Tuning a nanobody against a RimJ/RimL acetyltransferase

The target is a RimJ/RimL family protein N-acetyltransferase from Propionibacteriales.

Target sequence: MRLLRVPARLTTPRLVLRTWRAEDRPAFTALNADPMVMEHIMGTPMSQAESDQLAERIDEHWQERGYGLYAVELRSTGELAGFIGLHQHLAVPQEVEIGWRLAPSAWGRGLATEGAMAVRDLAYGQLRLRSLIAITVAANVRSVRVMEKLGMTYWRQVRFQEWLLTVYRGIPDAMTDTPSQAREGAR

Starting nanobody: QVQLQESGGGLVQAGGSLRLSCAASGSLNRRSVTGWYRQAPGKEREFVAGITWEGNADYADSVKGRFTISRDNAKNTVYLQMNSLKPEDTAVYYCAVAVKPFAFYPFRYEKDYDYWGQGTQVTVSS

Here is the predicted structure of the unmutated complex.
Amino acid sequence: MRLLRVPARLTTPRLVLRTWRAEDRPAFTALNADPMVMEHIMGTPMSQAESDQLAERIDEHWQERGYGLYAVELRSTGELAGFIGLHQHLAVPQEVEIGWRLAPSAWGRGLATEGAMAVRDLAYGQLRLRSLIAITVAANVRSVRVMEKLGMTYWRQVRFQEWLLTVYRGIPDAMTDTPSQAREGAR
Amino acid sequence: QVQLQESGGGLVQAGGSLRLSCAASGSLNRRSVTGWYRQAPGKEREFVAGITWEGNADYADSVKGRFTISRDNAKNTVYLQMNSLKPEDTAVYYCAVAVKPFAFYPFRYEKDYDYWGQGTQVTVSS
Repeated sequence: MRLLRVPARLTTPRLVLRTWRAEDRPAFTALNADPMVMEHIMGTPMSQAESDQLAERIDEHWQERGYGLYAVELRSTGELAGFIGLHQHLAVPQEVEIGWRLAPSAWGRGLATEGAMAVRDLAYGQLRLRSLIAITVAANVRSVRVMEKLGMTYWRQVRFQEWLLTVYRGIPDAMTDTPSQAREGAR
Repeated sequence: QVQLQESGGGLVQAGGSLRLSCAASGSLNRRSVTGWYRQAPGKEREFVAGITWEGNADYADSVKGRFTISRDNAKNTVYLQMNSLKPEDTAVYYCAVAVKPFAFYPFRYEKDYDYWGQGTQVTVSS
């Protein structure tokens, strides 16, 4: 087992971000089977077998890398709301992607942004990543809004299988000063 | 069904180069990814490099800057160009194909690979 490079558990005002438990599987299956959740995701609503396979992949990523996609628990109810975290995507495999998927009951409340900011800060701080990406289809305006609130900007489009994906990119604030001046005022 | 045949292995002195090929029988589709793994004596098999149909690639840290993975879709073949070889690169090199991998964890998850070649020996003398 590889040692964790990030905390197993983070708290935000309304969320607990934590590693996964076996008890999360039923709620995770329901999340991934929900057509509303999967509307703008590459692919379709998942079967239980597909969802369990993804859960195993998430656990493997944590074991291999010491970081990954956090299970997101609402502090008010203790219920699993989805995931927020770091991984890699085949479309841009050289970069670390920040991603999220929350149940519809958690939408429109700023929860994705709240959790993703904590993960972004973790990525730039403890992991010392020089950049992050986020990948979506352009129609996923909800996710694009979260990316913008994280300080990410449009980077490029990438073909992947039958999709043309939109990629946003962010860098640590300290690195925005380096290309032009030692002080702020970078272009 | 896919069958994979590696070639290009051999003996080379440190600092030298080799180019491995992985030829696939039948047509691979746009969803497939190809990976190279290697296994040194007494060690577990480890990821070396991977590539998507579109040419998106990733590498193990130990080989970045020295190895380049590429593909020729017309020939249904993936290549691993290995430069600046070190004795530590001595291993049996395997190619593998995942027909429909998850997009979230590219290349490095051995369980995603459906088909494996028989391997080709690379030996780097000091």

The site spans a helical stretch from Glu50 to Arg65, a strand and loop from His87 to Gln94, and a segment from Val158 to Glu162. Numbering is sequential along each chain, with no antibody scheme. Every structure and binding effect here is computed, not measured. Each round mutates the current lead, initially the starting nanobody.

Round 1. Y105P and F107I alter CDR3, where Tyr105 rests on the target's Arg57 and His61, and Phe107 on its Leu90 and Pro93. With both, the binder is predicted to bind less tightly. Pro105 only grazes the target, while Ile107 gains a backbone hydrogen bond to Gln88 but loses Pro93. Reduced packing may be the cost.

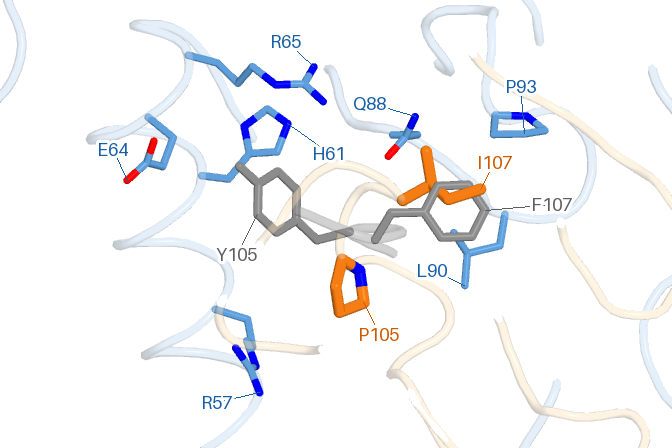
Y105P and F107I near target Arg57, His61, Leu90 and Pro93, with old side chains gray, new ones orange and target residues blue. Throughout, dashed lines are the polar contacts of just the one model drawn; the text follows the consensus of the predictions, so the two can differ.

Round 2. F104Y and R108K change CDR3's Phe104, which touches target Leu54 and His87, and Arg108, which lies near target Arg65. Predicted binding holds steady, and the lead stays. Tyr104 trades Leu54 and a backbone hydrogen bond for contact with His89, while Lys108 still sets like charges together.

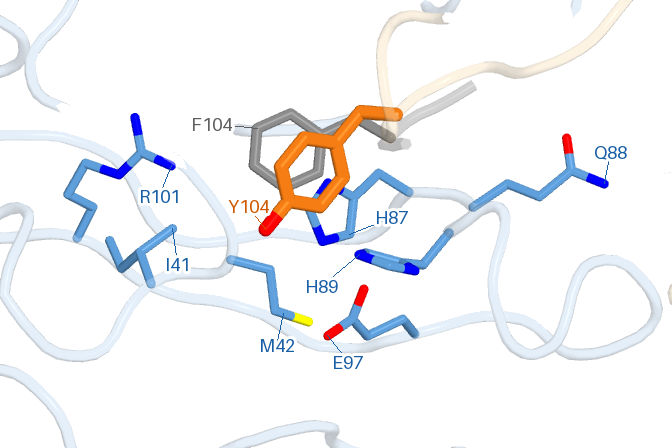
F104Y near target His87 and His89.

Round 3. N56V replaces a CDR2 asparagine that hydrogen-bonds to the target's Ala91 backbone, and F102Y a CDR3 ring lying on target Gln53, Leu54 and Arg57. The pair is expected to impair binding. Valine cannot make that bond, and Tyr102 bonds to Gln53 but leaves Leu54. Binder Arg31 also loses its hydrogen bond to Gln161, so several losses may add up.

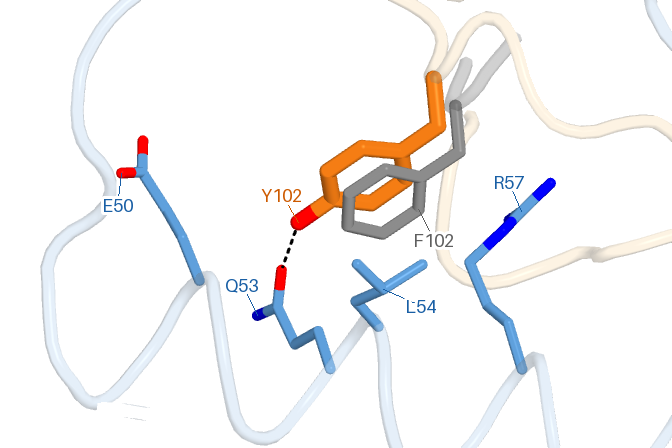
F102Y near target Gln53, Leu54 and Arg57.

Round 4. E54R and D112S remove two binder acids. Glu54 in CDR2 touches target Phe160 and hydrogen-bonds to the Gln161 backbone, while Asp112 in CDR3 forms a salt bridge with target Arg57. Predicted binding is sharply down. No reliable pose emerges, though losing either polar link could matter.

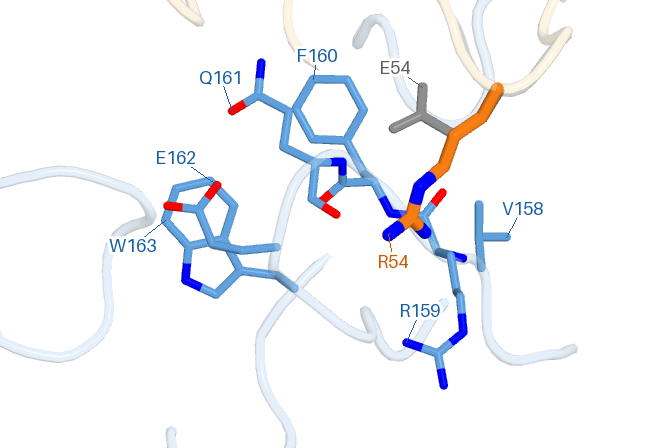
E54R, overlaid on the earlier pose, near target Phe160 and Gln161.

Round 5. Y105H and Y109F replace CDR3 tyrosines that both touch target Arg57, along with His61 and Glu60 respectively. This binder is predicted to be comparable to the current lead, which stays. His105 shifts to Leu90, and Phe109 lies along Glu60, His61 and Glu64, so the new packing may offset the old.

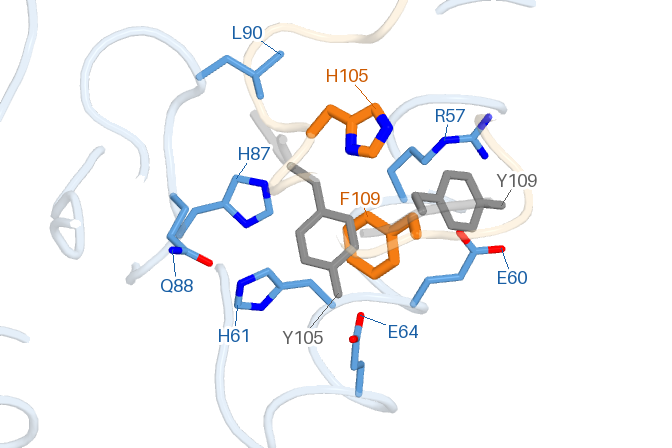
Y105H and Y109F near target Glu60, His61, Glu64 and Leu90.

Round 6. N56Y and P106R change the binder's Asn56, beside target Ala91 and Pro93, and Pro106, which rests on target Gln88, His89 and Leu90. The binder is now expected to bind more readily, and becomes the lead. Tyr56 extends to Arg159 and Phe160 and hydrogen-bonds to the Arg159 backbone. Arg106 reaches His61 and forms a salt bridge with Glu64. Together these seem to outweigh contacts lost by binder Arg31 and Phe102.

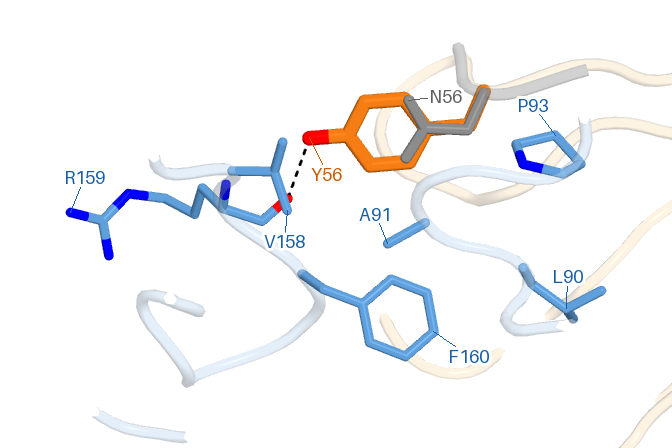
N56Y near target Ala91, Pro93, Arg159 and Phe160.

Round 7. V33I, Y105L and R108D come together. Val33 in CDR1 touches target Leu90, while Tyr105 now only brushes Arg57 and Leu90, and Arg108 grazes Glu64. With these mutations, the modelled binder holds more tightly, and all three carry forward. Ile33 and Leu105 both meet Leu90, and Asp108 pairs with Arg65. Binder Lys111 gains a salt bridge to Glu60, and Phe102 recovers its lost packing. Better charge matching is a plausible contributor, though no mutation is tested alone.

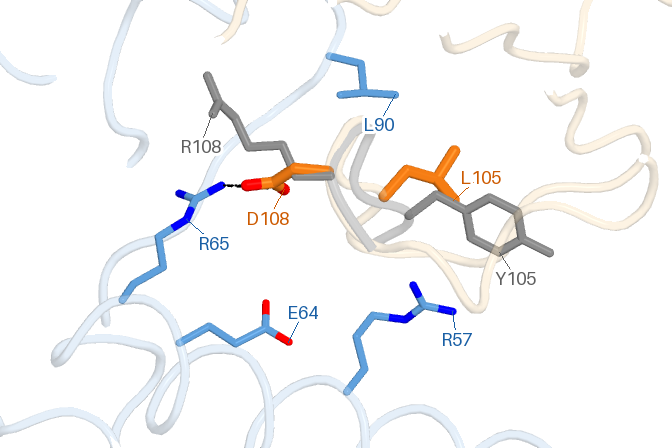
Y105L and R108D near target Arg65 and Leu90.

Round 8. R30Y changes a CDR1 residue that skims target Gln161. Y109W replaces a tyrosine that touches target Arg57 and hydrogen-bonds to Glu60. Predicted binding deteriorates greatly. The pose is uncertain, but tryptophan's bulk and missing hydroxyl may fit poorly against the helix.

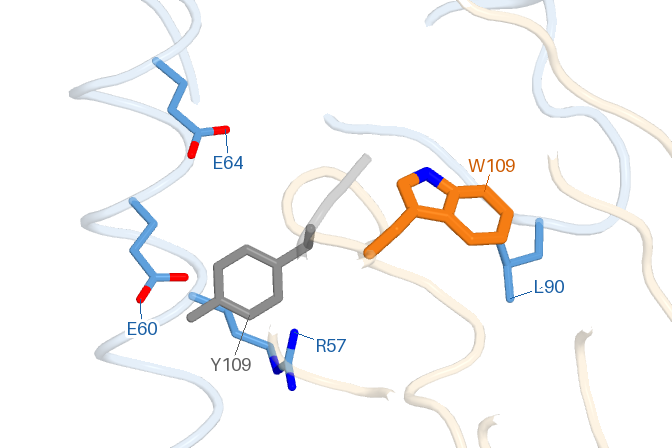
Y109W near target Arg57 and Glu60.

Round 9. Y56F removes the hydroxyl from the binder ring bonded to the target's Arg159 backbone, and R106Y removes the charge paired with target Glu64. The combination is predicted to impair binding severely. No dependable complex results, which suggests that aromatic rings alone cannot replace both polar links.

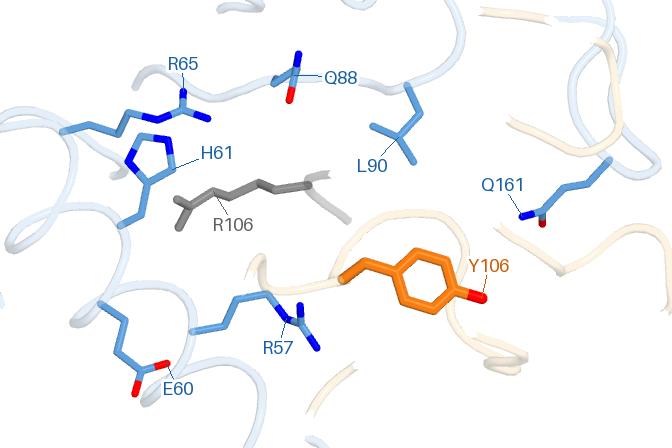
R106Y, overlaid on the earlier pose, near target His61 and Arg65.

Round 10. E54Y and K111A replace binder Glu54, bonded to the target's Gln161 backbone, and Lys111, paired with target Glu60. Computed binding is far down against the current lead. The binder's placement is unclear, but alanine cannot keep the salt bridge, and tyrosine may not reproduce glutamate's bond.

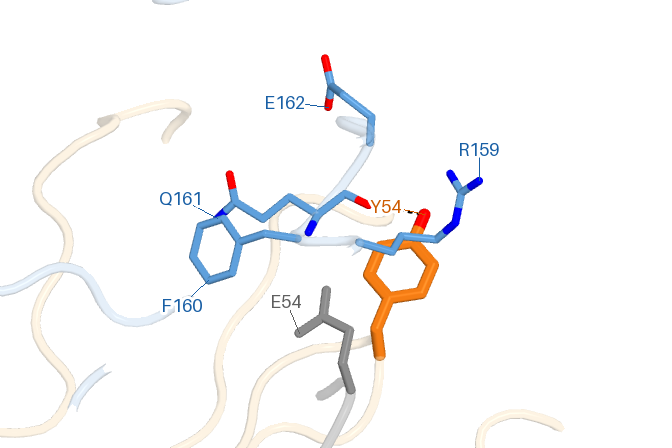
E54Y near target Phe160 and Gln161.

Round 11. T52N and A57I alter CDR2, where Thr52 touches target Leu90 and Ala57 bonds through its backbone to target Gln94. This binder is predicted to be much weaker. With no trustworthy pose, the cause stays open. Asparagine may suit leucine poorly, or isoleucine may crowd the loop.

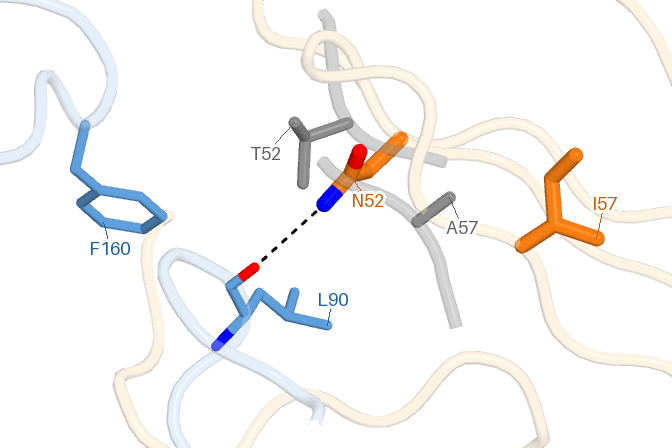
T52N and A57I near target Leu90 and Phe160.

Round 12. R31Y and E54S change CDR1's Arg31, which touches target Gln161 and pairs with Glu162, and Glu54, which grips the same segment. The binder is expected to bind far less readily, and has no convincing pose. All three Glu54 replacements fare badly, hinting that it matters, although each accompanies the loss of a salt bridge elsewhere.

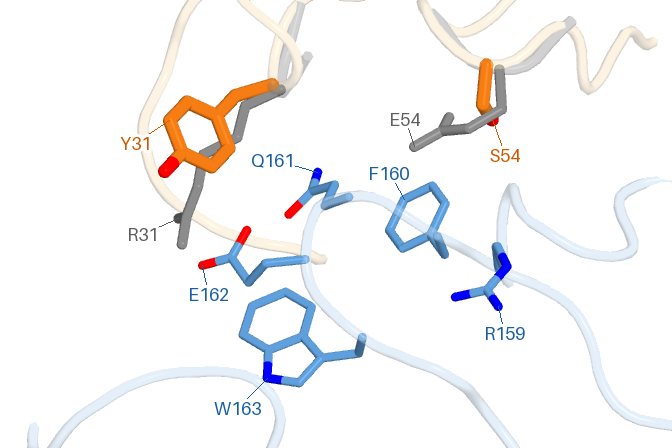
R31Y and E54S, overlaid on the earlier pose, near target Phe160, Gln161 and Glu162.

Round 13. Y56N and R106P restore the starting residues where the binder meets target Arg159, Phe160 and Glu64. With this reversal, predicted binding is much looser. Asn56 keeps only Ala91, and Pro106 scarcely reaches the target. This supports the value of Tyr56 and Arg106 as a pair, without separating them.

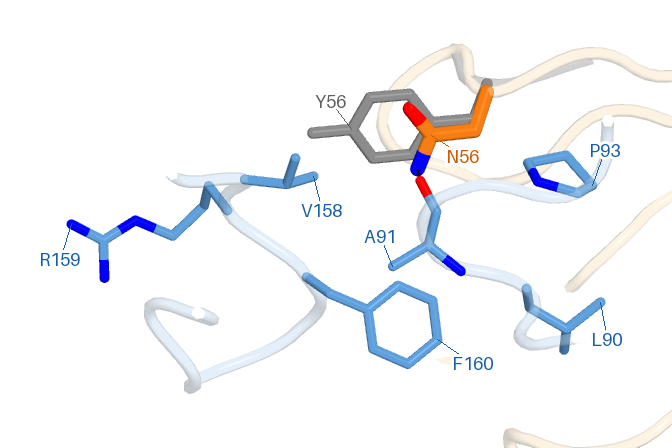
Y56N near target Ala91, Arg159 and Phe160.

Round 14. R30Y returns, again changing a residue at the edge of target Gln161, now with T52H at the contact with target Leu90. Modelled binding deteriorates steeply, leaving no credible pose. Histidine may be too bulky or polar here, but R30Y, shared with round 8, could also be responsible.

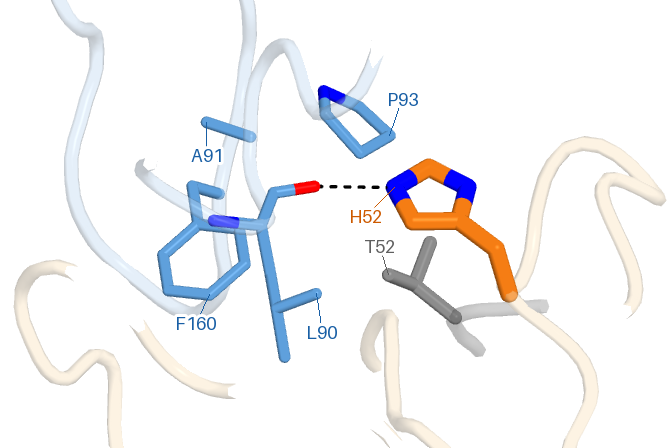
T52H near target Leu90 and Phe160.

Round 15. V99T and L105G change CDR3's Val99, which has no lasting target contact, and Leu105, which touches target Leu90. The pair is predicted to improve binding, and carries forward. Thr99 remains off the interface, and Gly105 only brushes Gln88, His89 and Leu90. Binder Lys111 adds packing on Glu60, while Phe104 loses Leu69. These contacts do not explain the gain well, though glycine may let the loop settle more easily.

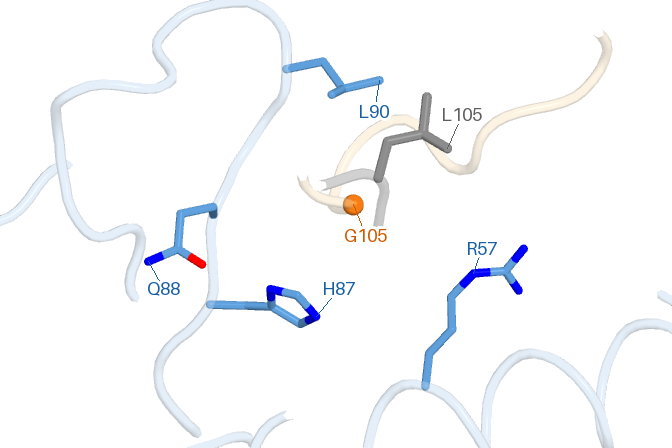
L105G near target Gln88 and Leu90.

Round 16. T52I, A103Q and G105L change three small binder residues around target Leu90. Thr52 touches it, Gly105 grazes it, and Ala103 bonds to it backbone to backbone while touching Phe160. Predicted binding is down, so the lead stays. Ile52 and Leu105 add packing, but Gln103 reaches toward target Met42, Met46 and Arg101 and loses the backbone bond. Binder Pro101 also leaves Leu90, and Tyr56 leaves Phe160. The extra bulk may displace the loops.

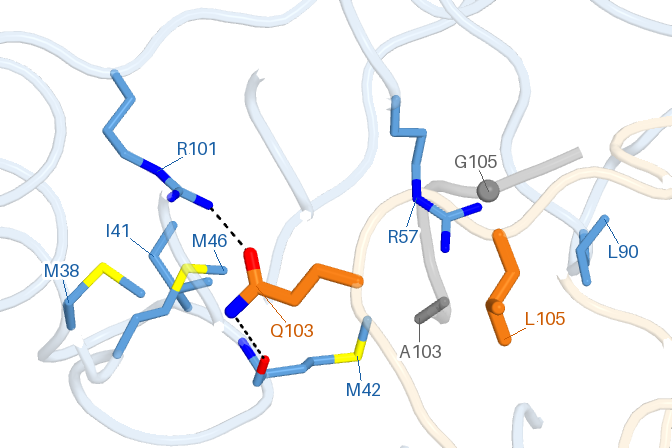
A103Q and G105L, with the old binder overlaid on the new pose, near target Met42, Met46, Leu90 and Arg101.

The best design comes from round 15 and carries V33I, N56Y, V99T, Y105G, P106R and R108D. It is predicted to bind far better than the start, with a confidently modelled interface.

Final nanobody: QVQLQESGGGLVQAGGSLRLSCAASGSLNRRSITGWYRQAPGKEREFVAGITWEGYADYADSVKGRFTISRDNAKNTVYLQMNSLKPEDTAVYYCAVATKPFAFGRFDYEKDYDYWGQGTQVTVSS

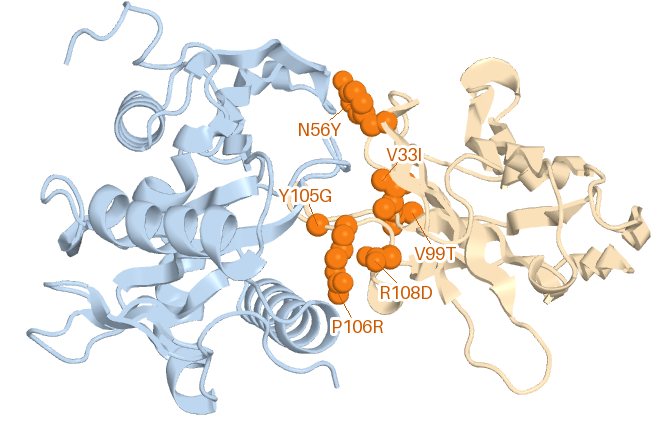
The final complex, with the target pale blue, the binder pale orange and side chains that differ from the start as orange spheres.

The predictions favor a close-fitting cluster around target Leu90, formed by binder Ile33, Thr52, Pro101 and Phe107, with a small Ala103 making the backbone bond. Binder Phe102 and Phe104 cover target Leu54, while position 105 needs no large side chain. The target's segment from Arg159 to Glu162 favors hydrogen-bonding and charged partners, supplied by binder Arg31, Glu54 and Tyr56. Along the helix, the predictions favor opposite charges: binder Asp112 with target Arg57, Lys111 with Glu60, Arg106 with Glu64, and Asp108 with Arg65. Since mutations always come in groups, single-residue lessons remain tentative, but the results argue against removing these polar links or adding bulk at binder positions 52, 57, 103 and 109.